# Side-chain replacements in a nanobody against Cgi121

The target was the EKC/KEOPS complex subunit Cgi121 of Schizosaccharomyces pombe.

Target sequence: MILPLFPETQVHVFVYENVSNCAAIHEQLISQNPIYDYAFLDAATILYKKQVYSAIIRALEDRRDEQMKTKTIHSEVILSLSPKTEISSAFRQFSMTKKSKNIVVVKIDSKLTEEEEFERLDKLVEGNRVEFSDEELQKLIDFKVLKKNYKLDPSTLENPLASILSSIALRGYS

Starting nanobody, numbered sequentially along the chain: QVQLVESGGGLVQAGGSLRLSCAASGFTFKGYGMAWFRRAPGKEREFVATISWRGGSTFYTDSVKGRFTISRDHAKNTVSLQMNSLRPEDTAVYYCAAEPGYALFDTASEYDYWGQGTRVTVSA

All structures and binding outcomes here were computed, with no affinity measurements to back them.

1. The first design made the nanobody replacements p.Phe27Arg, p.Gly33Ala and p.Gly56Glu. Phe27 and Gly33 in CDR1 had no lasting target contact, while the backbone of Gly56 in CDR2 hydrogen-bonded to target Arg64. The combination was predicted to be tolerated, without gain, and the starting nanobody remained the parent sequence. Glu56 kept the backbone bond but lay near target Asp65, whose like charge may have offset any attraction to Arg64. Nanobody Thr50 lost contact with target Leu5, as did nanobody Trp53 with target Ala169.

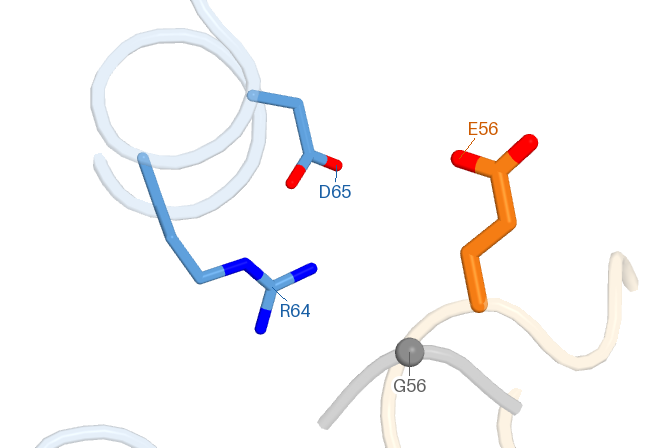
The p.Gly56Glu site, with the old residue in gray, the new one in orange, and target Arg64 and Asp65 in blue. In every panel, a dashed line is a polar contact in that particular model; a bond that most other predictions lack is treated as absent in the text.

2. The next design joined p.Phe27Arg and p.Gly33Ala to p.Ser57Asn. Ser57 in CDR2 had rested against target Leu5 and hydrogen-bonded to target Glu61 and Arg64. The result was computed to be probably unfavorable and was not kept. Asn57 touched Leu5 and Phe6 on the target and retained the Arg64 bond, but lost the one to Glu61. A short hydroxyl may have fitted between these charged partners better than a longer amide.

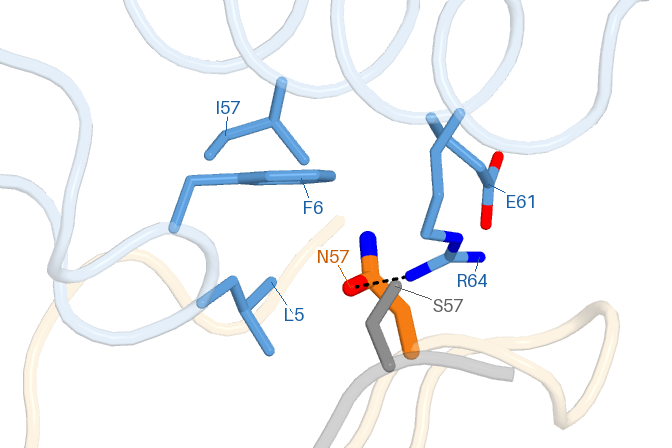
The p.Ser57Asn site with target Leu5, Phe6, Ile57, Glu61 and Arg64.

3. Here p.Phe27Arg and p.Gly33Ala accompanied p.Ser52Asn, at a CDR2 serine that only grazed target Leu5 and Glu61. This set was predicted to be probably harmful, leaving the parent sequence unchanged. Asn52 kept just a faint contact with Glu61. The Thr50 and Trp53 contacts of the nanobody were lost as in both earlier designs, suggesting that those losses came from the shared CDR1 pair. The contacts offered little explanation for any further cost.

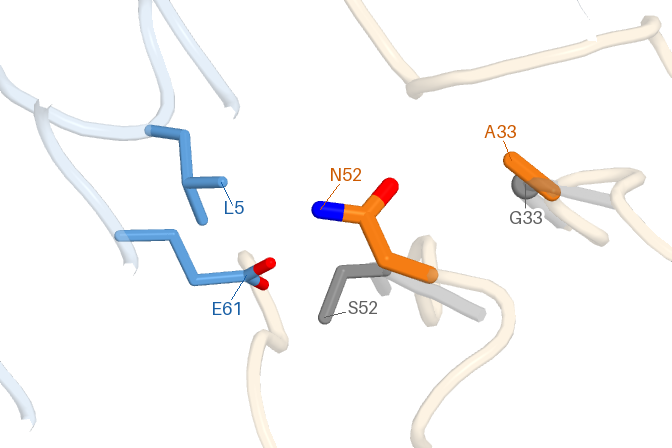
The replacements p.Ser52Asn and p.Gly33Ala with target Leu5 and Glu61.

4. This design combined p.Gly33Ala, p.Gly56Ser, p.Phe59Ile, p.Leu104Ile and p.Asp106Asn. Gly33 had no steady partner, Gly56 bonded to target Arg64, and Phe59 in CDR2 lay against target Pro4 and Pro7. In CDR3, Leu104 met target Lys50, Tyr53 and Ile57, and Asp106 met Pro4. The design was predicted to be advantageous and became the parent sequence. Ser56 now hydrogen-bonded to target Glu61, Ile59 covered target Pro4 and Leu5, Ile104 kept the leucine's partners, and Asn106 only brushed Pro4. A new hydroxyl facing the glutamate was a plausible source of the gain, although no replacement was tested alone.

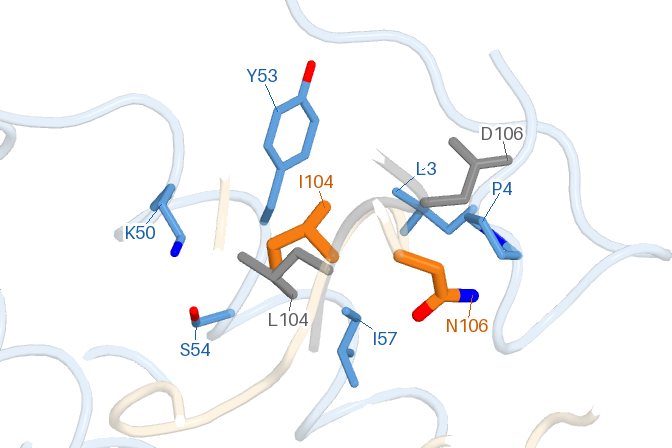
The replacements p.Leu104Ile and p.Asp106Asn with target Leu3, Pro4, Lys50, Tyr53, Ser54 and Ile57.

5. Next came p.Phe27Arg, p.Ser57Ala and p.Phe105Tyr. Phe27 lacked a steady contact, Ser57 engaged target Leu5, Glu61 and Arg64, and Phe105 in CDR3 leaned on target Met1 and Tyr53. Computed to be favorable, all three replacements were carried forward. Ala57 sat against Glu61 and bonded to it through the backbone, while nanobody Ser52 and Arg54 gained hydrogen bonds to the same glutamate. Tyr105 kept only Met1, and Arg27 found no partner. The rearrangement around Glu61 may have outweighed lost contacts with target Ala169 and Tyr173, but the share of each replacement was unclear.

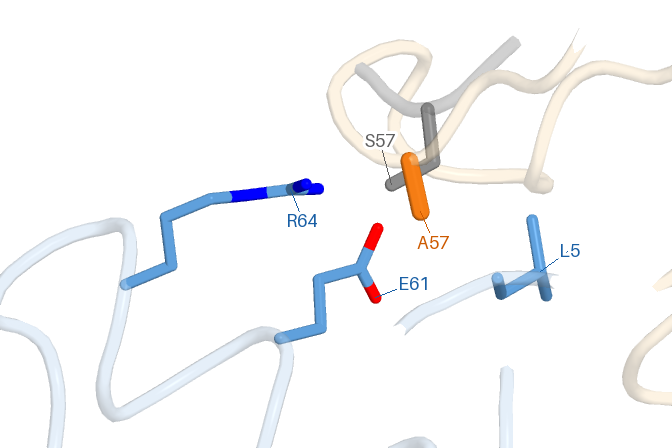
The p.Ser57Ala site with target Leu5, Glu61 and Arg64.

6. The replacements p.Lys30Tyr, p.Ser52His and p.Asn106Met involved all three CDRs. Lys30 had touched target Leu170, Ser52 had bonded to target Glu61, and Asn106 had lain against target Pro4. Together they were predicted to be damaging and were dropped. Tyr30 added packing and a hydrogen bond with target Tyr173, and His52 and Met106 kept the old partners. Nanobody Arg54, however, lost its packing and hydrogen bond with Glu61 and lay near the like charge of target Arg64 instead of Arg58. The bulkier histidine may have disturbed CDR2 more than the added contacts could repay.

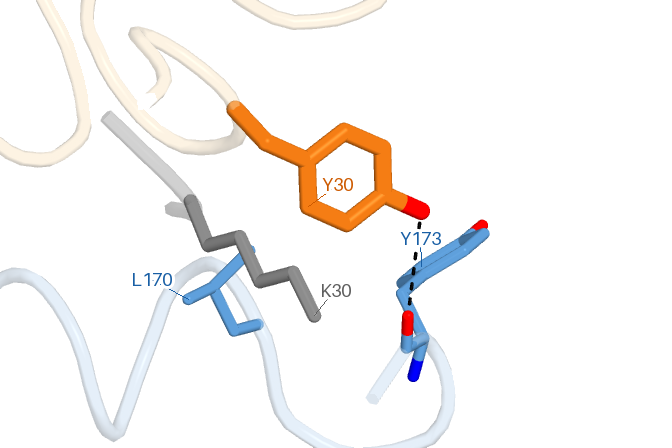
The p.Lys30Tyr site with target Leu170 and Tyr173.

7. Within CDR2, p.Ser56His was paired with p.Ala57Lys. Ser56 had hydrogen-bonded to target Glu61, Arg64 and Asp65, and Ala57 had nestled against Glu61. The pair was computed to be strongly unfavorable, so the parent sequence stood. The nanobody could not be placed reliably on the target, and no new contacts could be assigned. Two large side chains probably did not fit where small ones had approached the target helix closely, even though lysine's charge complemented the nearby acids.

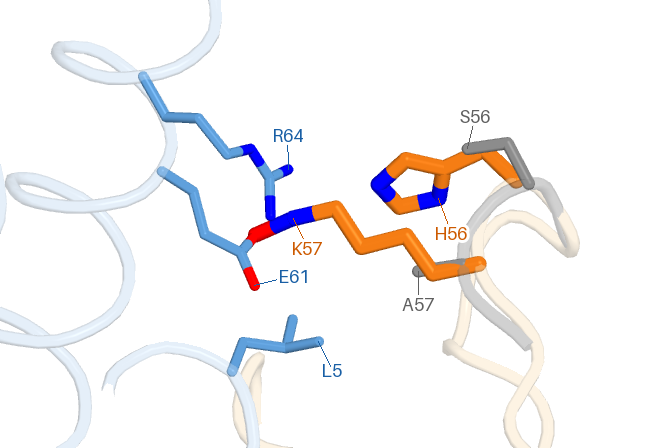
The replacements p.Ala57Lys and p.Ser56His with target Leu5, Glu61 and Arg64, the old nanobody overlaid on the new pose.

8. Another design combined p.Ile51Val with the reversions p.Arg27Phe and p.Ile59Phe. Neither Arg27 nor Ile51 in CDR2 had a stable target contact, whereas Ile59 covered target Pro4 and Leu5. The changes were predicted to be harmful, and none was retained. Phe59 kept both partners, but nanobody Ala57 traded its packing and backbone bond with target Glu61 for contact with Leu5. That shift may have mattered, as may an indirect effect of positions 27 or 51 on loop shape.

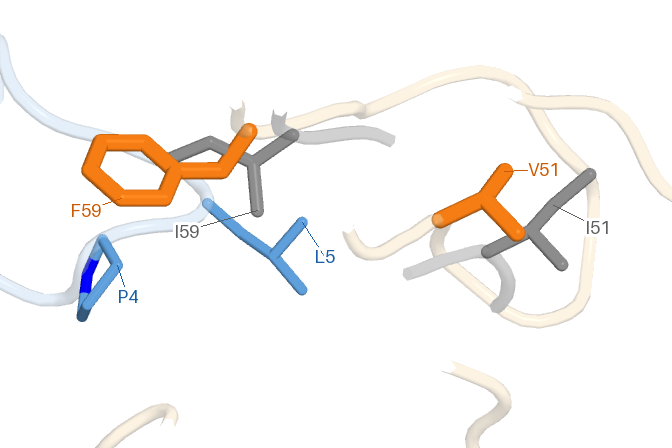
The replacements p.Ile59Phe and p.Ile51Val with target Pro4 and Leu5.

9. The reversions p.Ala57Ser and p.Ile59Phe were then tried with p.Thr107Glu. Ala57 had contacted target Glu61, Ile59 had contacted target Pro4 and Leu5, and Thr107 in CDR3 had no regular partner. Predicted to be slightly helpful, this design became the parent sequence. Ser57 again hydrogen-bonded to target Glu61 and Arg64, Phe59 touched Pro4, and Glu107 made no steady contact. Target Lys50 gained packing from nanobody Tyr105 and a salt bridge with nanobody Glu110. Either cluster could have supplied the small gain, and Phe59 was evidently acceptable in this setting.

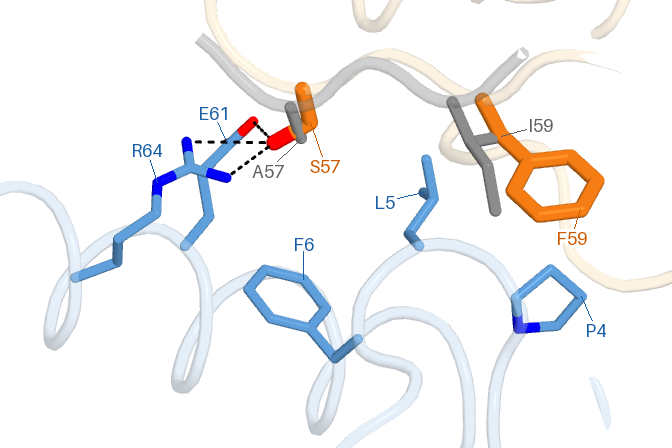
The replacements p.Ala57Ser and p.Ile59Phe with target Pro4, Leu5, Phe6, Glu61 and Arg64.

10. In CDR3, p.Asn106Ser came with p.Ser109Asp. Asn106 had skimmed target Pro4, and Ser109 had no persistent contact. This design was computed to be unfavorable and was set aside. Ser106 still skimmed Pro4 and Asp109 gained no partner, but nanobody Ile104 and Tyr105 both lost their packing against target Lys50. A subtle change in the shape of CDR3 was one possible cause.

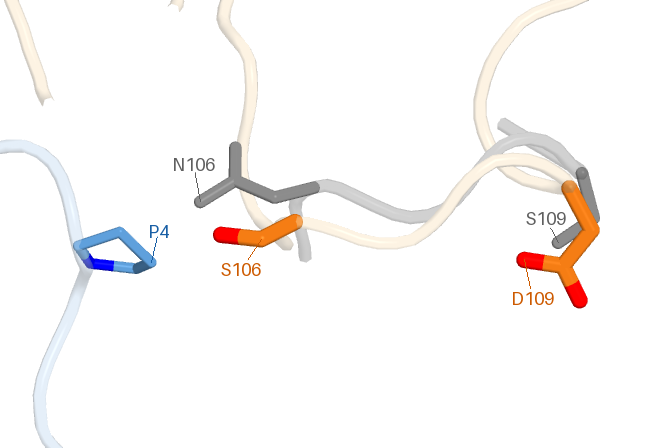
The replacements p.Asn106Ser and p.Ser109Asp with target Pro4.

11. The replacements p.Trp53Ile and p.Arg54His altered neighbors in CDR2. Trp53 had rested on target Leu170. Arg54 had formed salt bridges with target Glu61, Asp62 and Asp65 and lain against Glu61 and Tyr173. The pair was predicted to be severely damaging and was not adopted. Ile53 touched target Ala169 instead, His54 kept only Tyr173, and nanobody Ser56 lost side-chain bonds to target Arg64 and Asp65. Histidine, shorter and mostly neutral, probably could not serve the acidic patch as arginine had, though the smaller side chain at 53 may have contributed.

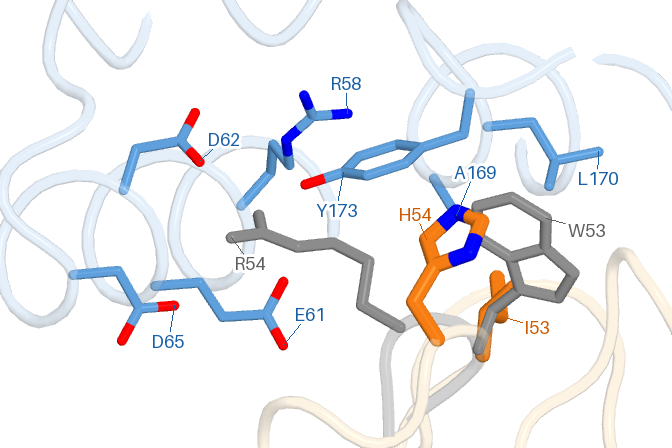
The replacements p.Arg54His and p.Trp53Ile with target Arg58, Glu61, Asp62, Asp65, Ala169, Leu170 and Tyr173.

12. This design placed p.Ala35Gly in CDR1 and p.Glu107Thr and p.Ser109Asp in CDR3, all at residues without steady target contacts. It was predicted to be harmless but no better, and the parent sequence was kept. The new residues found no partners either. Target Lys50 lost its contacts with nanobody Tyr105 and Glu110, which suggested that neither was decisive.

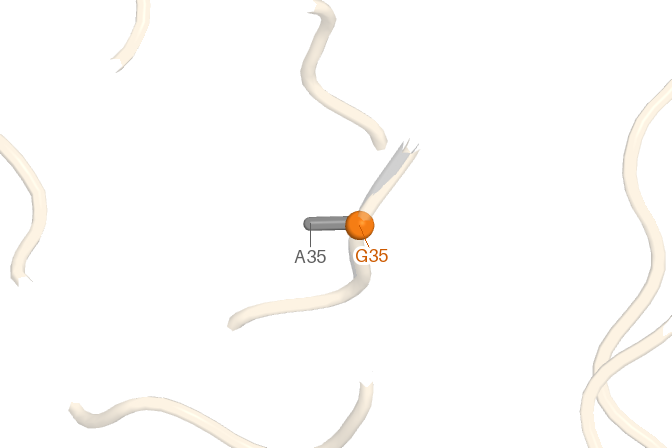
The p.Ala35Gly site, with no target residue near enough to be drawn.

13. The replacement p.Ser109Asp was then tested alone, at a serine with no lasting hold on the target. It was computed to be neutral and was not carried forward. Asp109 made no steady contact, and nanobody Tyr105 again parted from target Lys50. By inference, the cost in design 10 came from p.Asn106Ser, alone or in combination with Asp109.

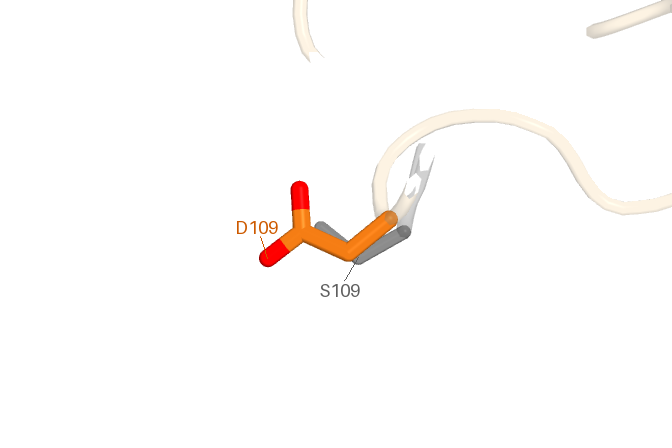
The p.Ser109Asp site, with no target residue within drawing range.

14. The replacement p.Ala35Gly was paired with p.Glu99Thr in CDR3. Neither old residue had a steady contact in the parent sequence, although Glu99 had formed a salt bridge with target Lys50 in the starting complex. The design was predicted to be probably harmful and was not kept. Gly35 had no partner and Thr99 scarcely reached Lys50, while nanobody Ile104 lost that lysine and CDR2 contacts shifted. Since Gly35 had been tolerated in design 12, removing a negative charge near Lys50 was the likelier cause.

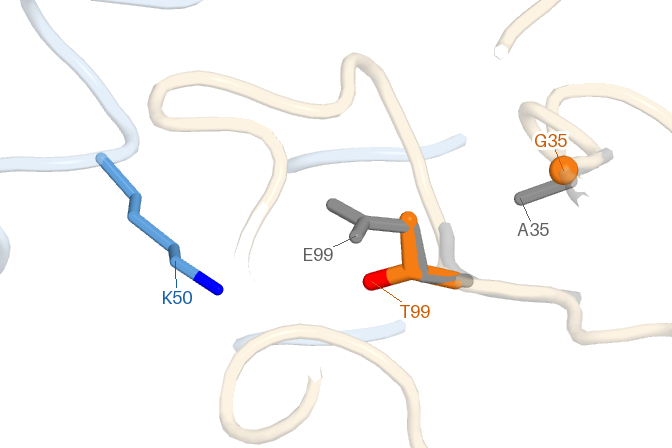
The replacements p.Glu99Thr and p.Ala35Gly with target Lys50.

Design 9 was the best overall, with a confidently modelled interface and far better predicted binding than the starting nanobody. It carried p.Phe27Arg, p.Gly33Ala, p.Gly56Ser, p.Leu104Ile, p.Phe105Tyr, p.Asp106Asn and p.Thr107Glu.

Final sequence: QVQLVESGGGLVQAGGSLRLSCAASGRTFKGYAMAWFRRAPGKEREFVATISWRGSSTFYTDSVKGRFTISRDHAKNTVSLQMNSLRPEDTAVYYCAAEPGYAIYNEASEYDYWGQGTRVTVSA

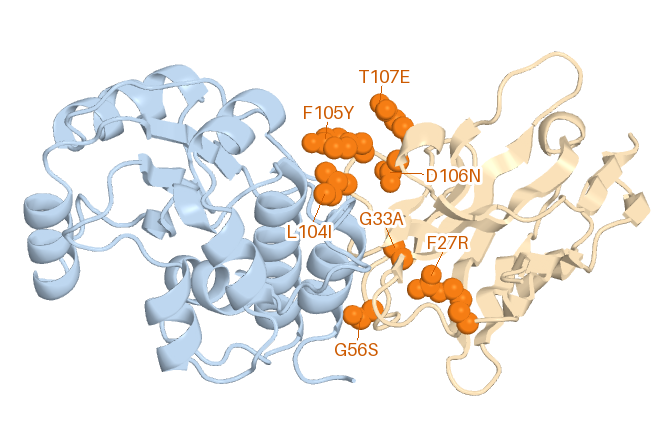
The whole final complex, with the target in pale blue, the nanobody in pale orange, and side chains that differ from the start as orange spheres.

Against Cgi121, the predictions favored a nanobody that met target Glu61, Asp62, Arg64 and Asp65 with a long, positive Arg54 and small hydrogen-bonding serines at 52, 56 and 57, with alanine also workable at 57. Aromatic and hydrophobic nanobody residues carried most of the remaining interface: Tyr102 against target Leu5, Ala169 and the helix from Ser54 to Glu61, Trp53 on Leu170, phenylalanine or isoleucine at 59 on Pro4, Pro100 on Ala162 and Leu165, and Ile104 and Tyr105 around Met1, Lys50 and Tyr53. The predictions also leaned toward keeping nanobody Asn106 over serine and, less surely, keeping Glu99. They disfavored designs that enlarged positions 52 or 57, and above all those that put bulky residues at both 56 and 57 or gave up Trp53 and Arg54 together.